Substitutions in a minibinder against a Sphingobacteriaceae PilT domain protein

The target is a PilT protein domain protein from Sphingobacteriaceae.

Target sequence: MDSKVFLDANFLLDFLLKRKGYDIAFQLLSLAQKRKIKAFTNPSIIQTISFYLQKNFDPTISKVLLLELLKILTIVETDQETILNALNSPIKDIEDAIHYYTVLKHQLDYLITNDIDFLKLDSSLISIKTPTDFLKLFQD

Starting binder, 73 residues: DKEKKKKMKKIAKKFKKILKKARKRRSDDDDDDDDDDDHDSNIFLIYALQEAYDDARKEFDHDELKKLLKKIQ

Predicted starting complex, target first:
């Protein structure tokens, strides 16, 4: 019942900047706020979304958006061992590899992405789903 | 000109109100009576800021709003 779900920068930006995919992102984050799932992200993703938020808002509003979001999300850390494991893996995209191995390290269940290449890494170790496919699978 | 300034003041007041609510929620201790706060939840506070920004963008461009928002802090 308590699925542990990792959310990447593009998913969070779809919600924060009301981009394409906003409604699905809203639904998924509502599940996390209701504690139906446990949602996670990491510090590098926070830095990335902060950069784009500040392009659209001033720092004061950007900080409030992030503070409220972090009441819904939990931060997981990526240590040196995890980065070294990622870099030694066959996954070609370094950022994807690091996120993949962060999810493994923290024993999370799902990684949510719309990235077609990342979706191909779906396996019994980590379920990698689009936000739409996750919502269908989880609600049933 | 004067009508535009009046609209800007209205928008500034709306943002200040939402931001004050967010600051207050960060300072509050846990209360036992929290089931009435649907409109003050984290996701709805984010929604309120997004809607306030979208409404303001109907009247003012990005640069005008950035300048306004810098003054609010």
């Amino acid at each position: 019942m308590d699925s542990k779900v990792f959310l990447d920068a593009n998913f969070l930006l779809d919600f924060l900047l009301k981009r394409k995919g906003y409604d699905i992102a809203f639904q998924l984050l509502s599940l996390a706020q209701k504690r139906k799932i446990k949602a996670f992200t990491n510090p590098s993703i926070i830095q990335t979304i902060s950069f784009y938020l500040q392009k659209n808002f001033d720092p004061t509003i950007s900080k409030v958006l992030l503070l409220e979001l972090l009441k819904i999300l939990t931060i997981v850390e990526t240590d040196q061992e995890t980065i070294l494991n990622a870099l030694n893996s066959p996954i070609k995209d370094i950022e994807d590899a690091i996120h993949y191995y962060t999810v493994l390290k923290h024993q999370l269940d799902y990684l949510i992405t719309n990235d077609i290449d990342f979706l191909k890494l779906d396996s019994s170790l980590i379920s990698i789903k689009t936000p739409t496919d996750f919502l269908k699978l989880f609600q049933d | 000109d004067k009508e535009k300034k009046k609209k800007m003041k209205k928008i500034a007041k709306k943002f200040k109100k939402i931001l004050k609510k967010a600051r207050k929620r960060r300072s509050d201790d846990d209360d036992d009576d929290d089931d009435d706060d649907d409109h003050d939840s984290n996701i709805f506070l984010i929604y309120a800021l997004q809607e306030a920004y979208d409404d303001a963008r109907k009247e003012f461009d990005h640069d005008e709003l950035k300048k306004l928002l810098k003054k609010i802090q």

All structures and binding outcomes described here are predictions from modeled complexes of target and binder, not measurements.

Round 1. Carrying Arg25→His, the binder probably bound about as well as its parent, the starting design. Arg25, in the binder's first helix, had sat close to the like charge of target Lys71. Histidine removed that pairing and gave a backbone hydrogen bond with the same lysine, while binder Leu19 lost contact with target Ile61. Any electrostatic relief was apparently small or offset, and the parent was kept.

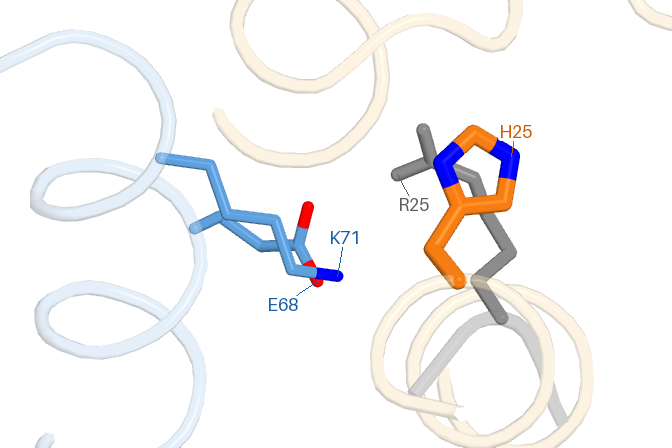
Arg25→His near target Glu68 and Lys71, with the old side chain gray, the new one orange and target residues blue. Only one of the repeated predictions is pictured each time, with dashes for its possible hydrogen bonds; the text follows the consensus of the predictions, so the two can differ.

Round 2. Arg26→Leu, compared with the parent, was predicted to preserve affinity. The arginine, also in helix 1, had rested against target Leu67, whereas leucine found no lasting partner. Elsewhere, binder Tyr47 settled against target Phe26. The arginine's contact seemed dispensable, but the substitution was not adopted.

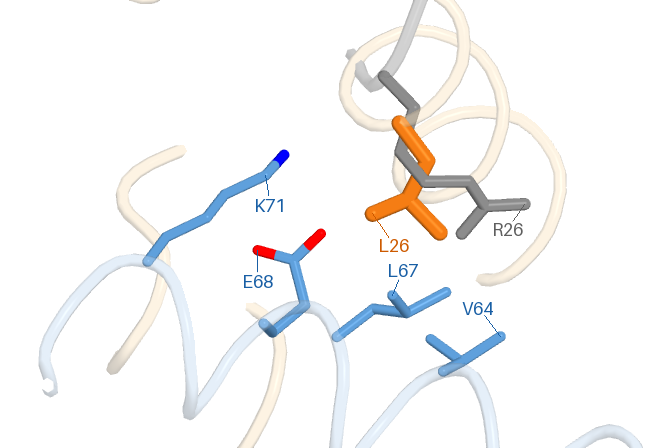
Arg26→Leu with target Val64, Leu67, Glu68 and Lys71.

Round 3. For the variant combining Ala22→Ser, Ile43→Leu and Tyr47→Phe, the predicted strength of binding grew. In helix 1, Ala22 had only grazed target Val64 and Glu68, but serine supplied a hydroxyl to hydrogen-bond with the glutamate. In helix 2, Leu43 kept the isoleucine's contacts with target Phe26, Leu29, Ser30, Gln33 and Ile72 and also reached target Phe15, plausibly fitting this largely hydrophobic patch better. Tyr47 had skimmed target Tyr22 and Phe26, whereas Phe47 lay against target Lys18. Binder Leu49 and Tyr53 picked up target Ile61, although Gln50 and Tyr53 each lost hydrogen bonding. The credit could not be divided among the substitutions, and all three passed into the new parent.

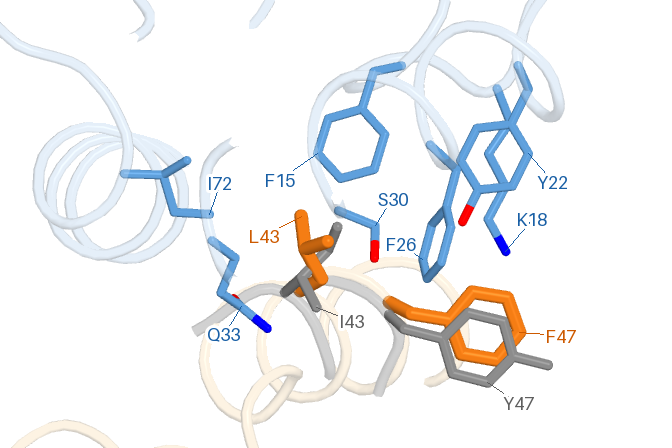
Ile43→Leu and Tyr47→Phe with target Phe15, Lys18, Tyr22, Phe26, Ser30, Gln33 and Ile72.

Round 4. With Phe15→His, the binder was probably weaker than the parent. This helix 1 phenylalanine had covered target Ile61, which the smaller, more polar imidazole hardly reached. Binder Tyr53 also left Ile61, while Leu19 returned to it. New hydrogen bonds from binder Tyr53 and His62 to the backbone of target Asn56 did not rescue the variant, suggesting that hydrophobic cover mattered more here. Phe15 stayed.

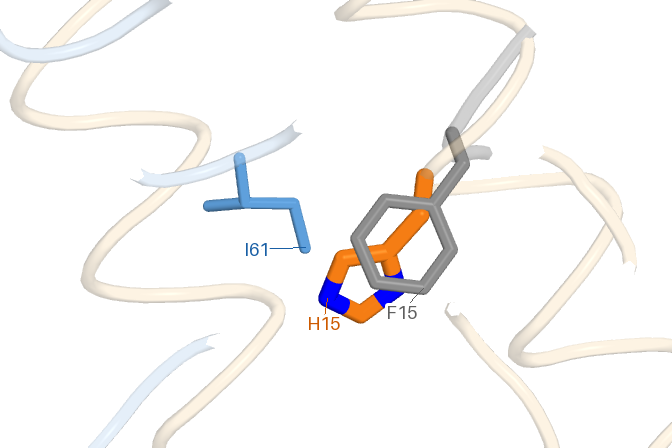
Binder Phe15→His beside target Ile61.

Round 5. Leu69→Lys was predicted to reduce affinity sharply relative to the parent. From helix 3, the binder's leucine had touched both Asp58 and Ile61 of the target. Lysine stayed against Asp58 without forming a salt bridge and gave up Ile61, as did binder Leu49. As in the previous round, the likely cost was replacing a nonpolar neighbor of Ile61 with a polar one. The lysine was discarded.

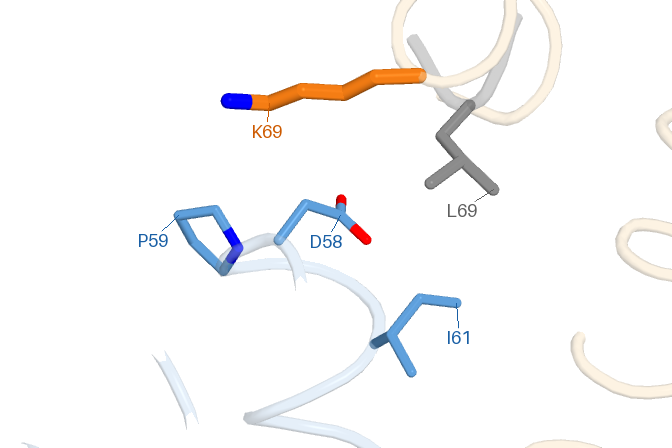
Binder Leu69→Lys with target Asp58, Pro59 and Ile61.

Round 6. For the Ile46→Val, Phe47→Leu and Glu51→Ser variant, computed binding weakened against the parent. All three positions lay in helix 2. Ile46 had nestled among target Phe15, Leu65, Glu68 and Leu69, and valine, one carbon shorter, no longer reached that last leucine. Leu47 turned from target Lys18 toward Tyr22 and Phe26, and Ser51 could not replace the glutamate's salt bridge to Lys18. Either the looser packing or the lost charge pair could have been responsible, but no substitution was isolated, and none was kept.

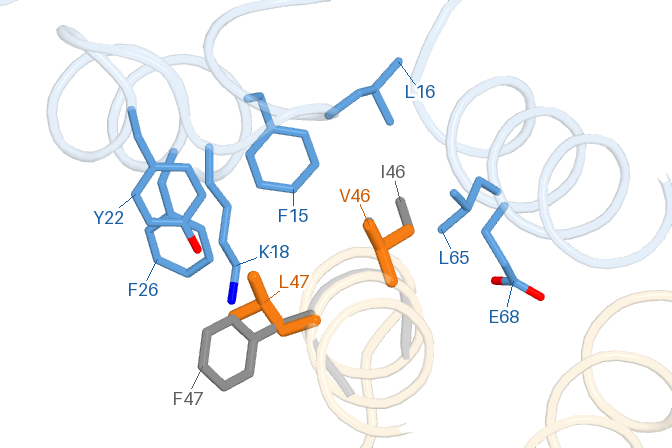
Ile46→Val and Phe47→Leu with target Phe15, Leu16, Lys18, Tyr22, Phe26, Leu65 and Glu68.

Round 7. Carrying Asn42→Ser alone, the binder probably held the target more tightly than the parent did. At the start of helix 2, serine retained the asparagine's hydrogen bond to target Glu68, its backbone hydrogen bond with Gln33 and its contact with Ile72. It let go of target Lys71 and sat against Glu68 instead. The shorter side chain may have made the same polar interactions with less crowding, though the contacts changed only modestly. This variant became the parent.

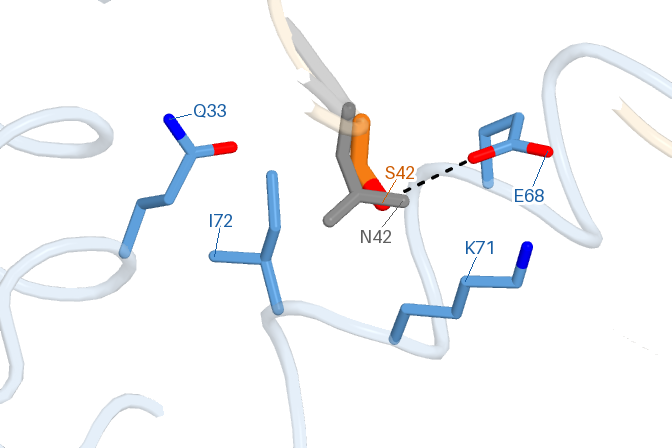
Asn42→Ser with target Gln33, Glu68, Lys71 and Ile72.

Round 8. Ile46→Leu together with Phe47→Leu was predicted to lower affinity from the parent's level. Leu46 touched the same target residues as isoleucine. Phe47, by now only brushing target Lys18 and Tyr22, gave way to a leucine lying against target Phe15 and Phe26. Binder Ser41 lost its hydrogen bond to target Gln33, and Glu51 its salt bridge to Lys18, while Tyr53 gained contact with target Asp58 and Ile61. The pair may have shifted how helix 2 was seated. As in round 6, positions 46 and 47 changed together, so neither could be blamed alone, and the parent stood.

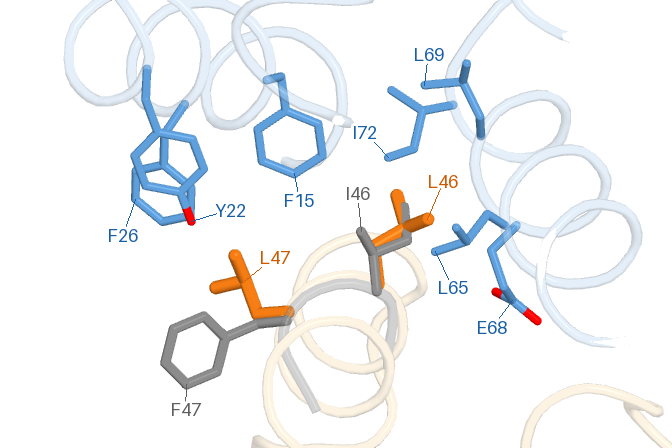
Ile46→Leu and Phe47→Leu with target Phe15, Tyr22, Phe26, Leu65, Glu68, Leu69 and Ile72.

Round 9. With Arg26→Ser and Leu69→Phe, modeled binding strengthened over the parent. Serine surrendered the arginine's contact with target Leu67 and only glanced off Lys71. Phe69 kept the leucine's partners, target Asp58 and Ile61, but offered them a broader nonpolar face. Binder Tyr53 took over from Leu49 against Ile61 and hydrogen-bonded to the backbone of target Asp58, while binder Arg57 bonded to that of Asn56. Better cover of Ile61 would fit the lysine result in round 5, but removing a positive charge near Lys71 could also have helped. Both substitutions were carried forward.

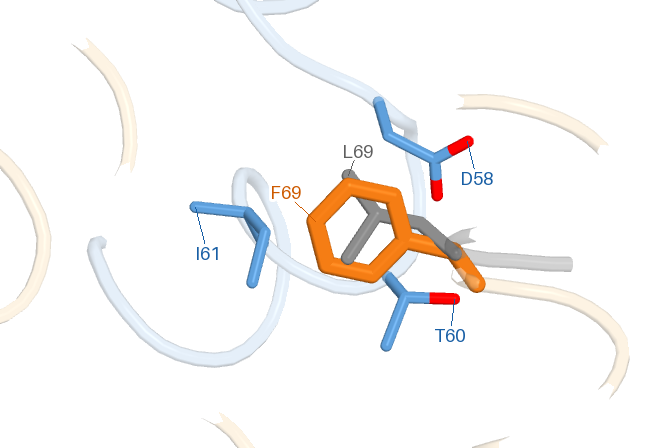
Binder Leu69→Phe with target Asp58, Thr60 and Ile61.

Round 10. Bearing Asp54→Ala and Asp55→Glu in helix 2, the binder was probably a match for the parent. Alanine abolished the salt bridge from position 54 to target Lys18, and position 55 stayed off the interface with either acid. Binder Phe47 moved against Lys18, and Arg57 lost its hydrogen bond. The bridge seemed expendable, perhaps because binder Glu51 still paired with the lysine. The parent was retained.

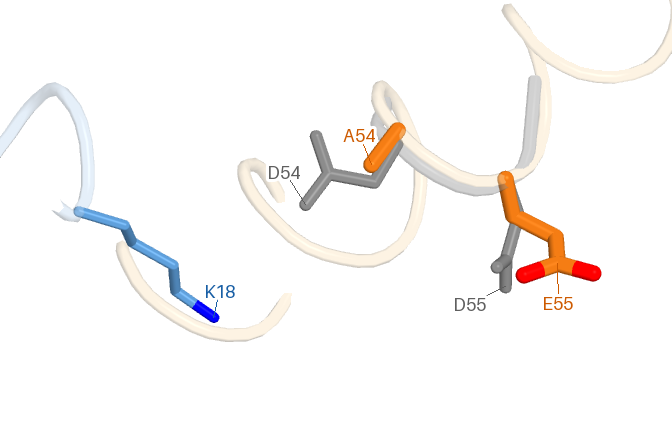
Asp54→Ala and Asp55→Glu near target Lys18.

Round 11. Lys7→Ile, Met8→Phe and Lys66→Arg were together predicted to leave the parent's affinity about unchanged. Positions 7 and 8, early in helix 1, did not engage the target before or after, so the new hydrophobic side chains had nothing on it to cover. In helix 3, Lys66 had just reached target Asp58, and arginine added only a faint touch of Pro59. None was adopted.

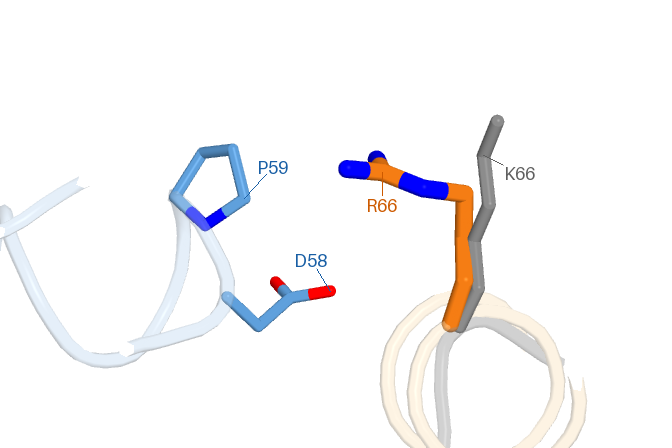
Lys66→Arg with target Asp58 and Pro59.

Round 12. For the Asp28→Asn, Asp36→Val and Asp37→Pro variant, the predicted strength of binding persisted at the parent's level. These positions belonged to the acidic loop between helices 1 and 2, and neither old nor new residues held the target. Binder Arg25 gained a salt bridge to target Glu68 without evident benefit, and the parent remained.

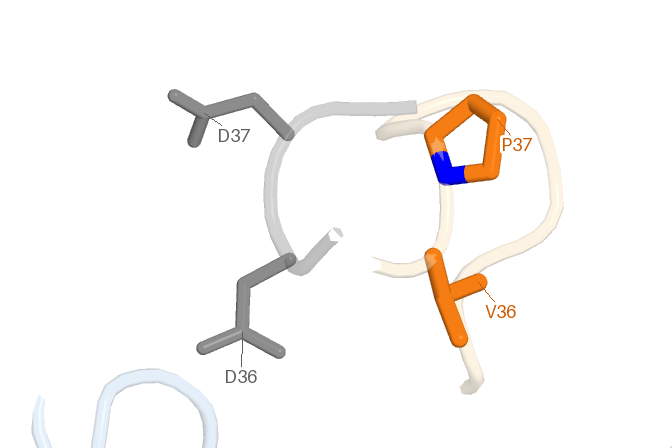
Asp36→Val and Asp37→Pro, with the old binder laid onto the new pose and no target residue close enough to draw.

Round 13. Carrying Asp36→Ala, Ser41→Asn and Leu65→Phe, the binder was probably far weaker than the parent. Loop position 36 remained clear of the target. At the loop's end, Ser41 had hydrogen-bonded to target Gln33, which asparagine merely skimmed. In helix 3, Phe65 lost the leucine's marginal contact with target Asp58. Binder Arg57 also lost its hydrogen bond, and Arg25 again paired with target Glu68. These small changes did not explain so large a drop, and the set was rejected.

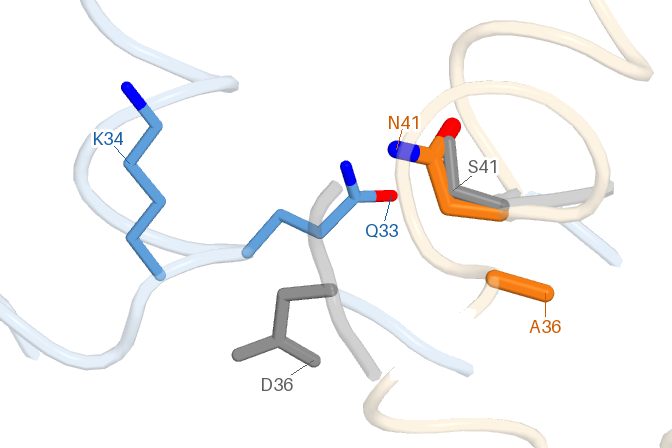
Ser41→Asn and Asp36→Ala with target Gln33 and Lys34.

Round 14. Ser41→Thr, set against the parent, was predicted to maintain affinity. Despite keeping a hydroxyl, threonine also lost the hydrogen bond to target Gln33 and made only slight contact. That bond therefore appeared optional, and its loss alone was unlikely to account for round 13. Serine stayed.

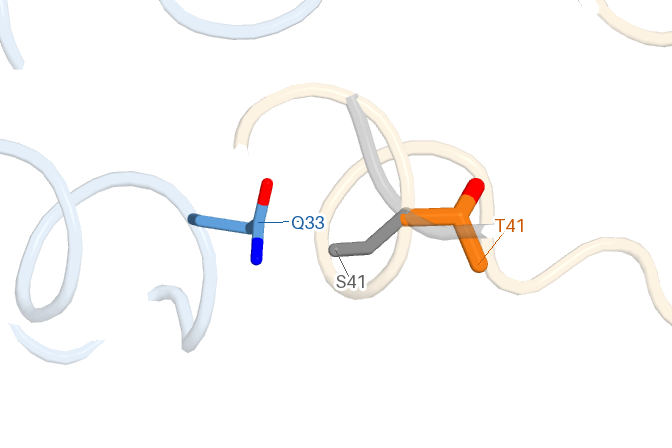
Ser41→Thr beside target Gln33.

Round 15. For the Ile46→Lys variant, predicted binding fell far below the parent's. The model gave no reliable placement of the binder, so the lysine's contacts could not be read. Isoleucine had been enclosed by target Phe15, Leu65, Leu69 and Glu68, and burying a charge in this mostly nonpolar pocket was presumably too costly even with a glutamate nearby. Ile46 was kept.

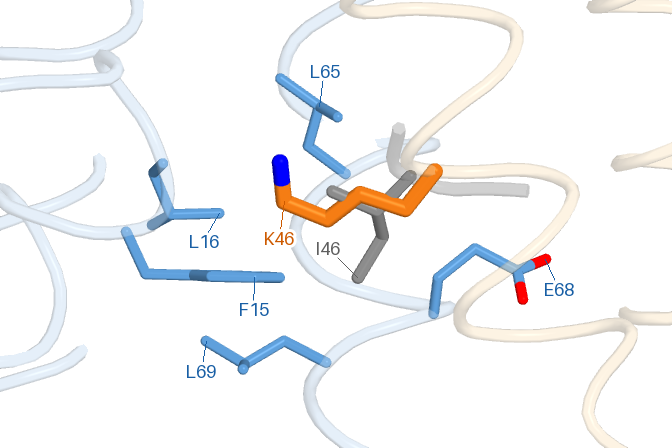
Ile46→Lys with target Phe15, Leu16, Leu65, Glu68 and Leu69.

Round 16. With Met8→Phe, Asp28→Asn and Asp40→Asn, the binder probably bound no differently from the parent. Neither the helix 1 position nor the two loop positions had a persistent target partner before or after, consistent with rounds 11 and 12. These substitutions were left behind.

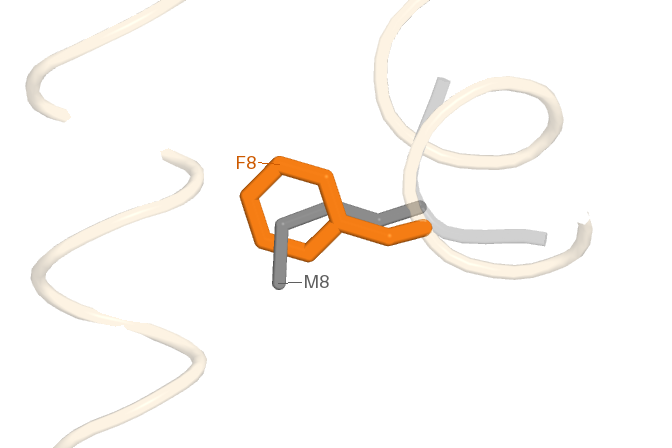
Met8→Phe, with no target residue near enough to draw.

The best design was the product of round 9, carrying Ala22→Ser, Arg26→Ser, Asn42→Ser, Ile43→Leu, Tyr47→Phe and Leu69→Phe. It was predicted to bind far better than the starting design, with a confidently modeled interface.

Final sequence: DKEKKKKMKKIAKKFKKILKKSRKRSSDDDDDDDDDDDHDSSLFLIFALQEAYDDARKEFDHDELKKLFKKIQ

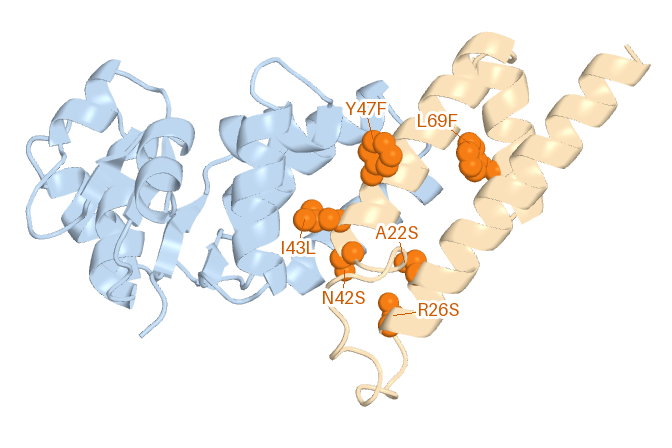
The final complex, with the target pale blue, the binder pale orange and side chains that differ from the start shown as orange spheres.

Overall, the predictions favored a binder that laid nonpolar side chains from helix 2 along the target's helices: leucine at 43 against target Phe15, Phe26, Leu29 and Ile72, isoleucine at 46 against target Phe15, Leu65 and Leu69, and leucine at 49 against target Val64 and Leu65. They also favored hydrophobic cover for target Ile61, supplied by binder Phe15, Tyr53 and Phe69. At the polar margin, a small hydroxyl side chain at 42 suited target Glu68, as Ser22 may have done. Binder Gln50, never itself varied, hydrogen-bonded to the target backbone, and Glu51 and Asp54 paired with target Lys18, though Asp54 appeared dispensable.

The predictions disfavored lysine at binder positions 46 and 69 most clearly, along with histidine at 15. Changing Ile46 and Phe47 together was also unfavorable, as was the combination of Ala36, Asn41 and Phe65. Substitutions confined to positions away from the target, in the acidic loop or early in helix 1, made little predicted difference.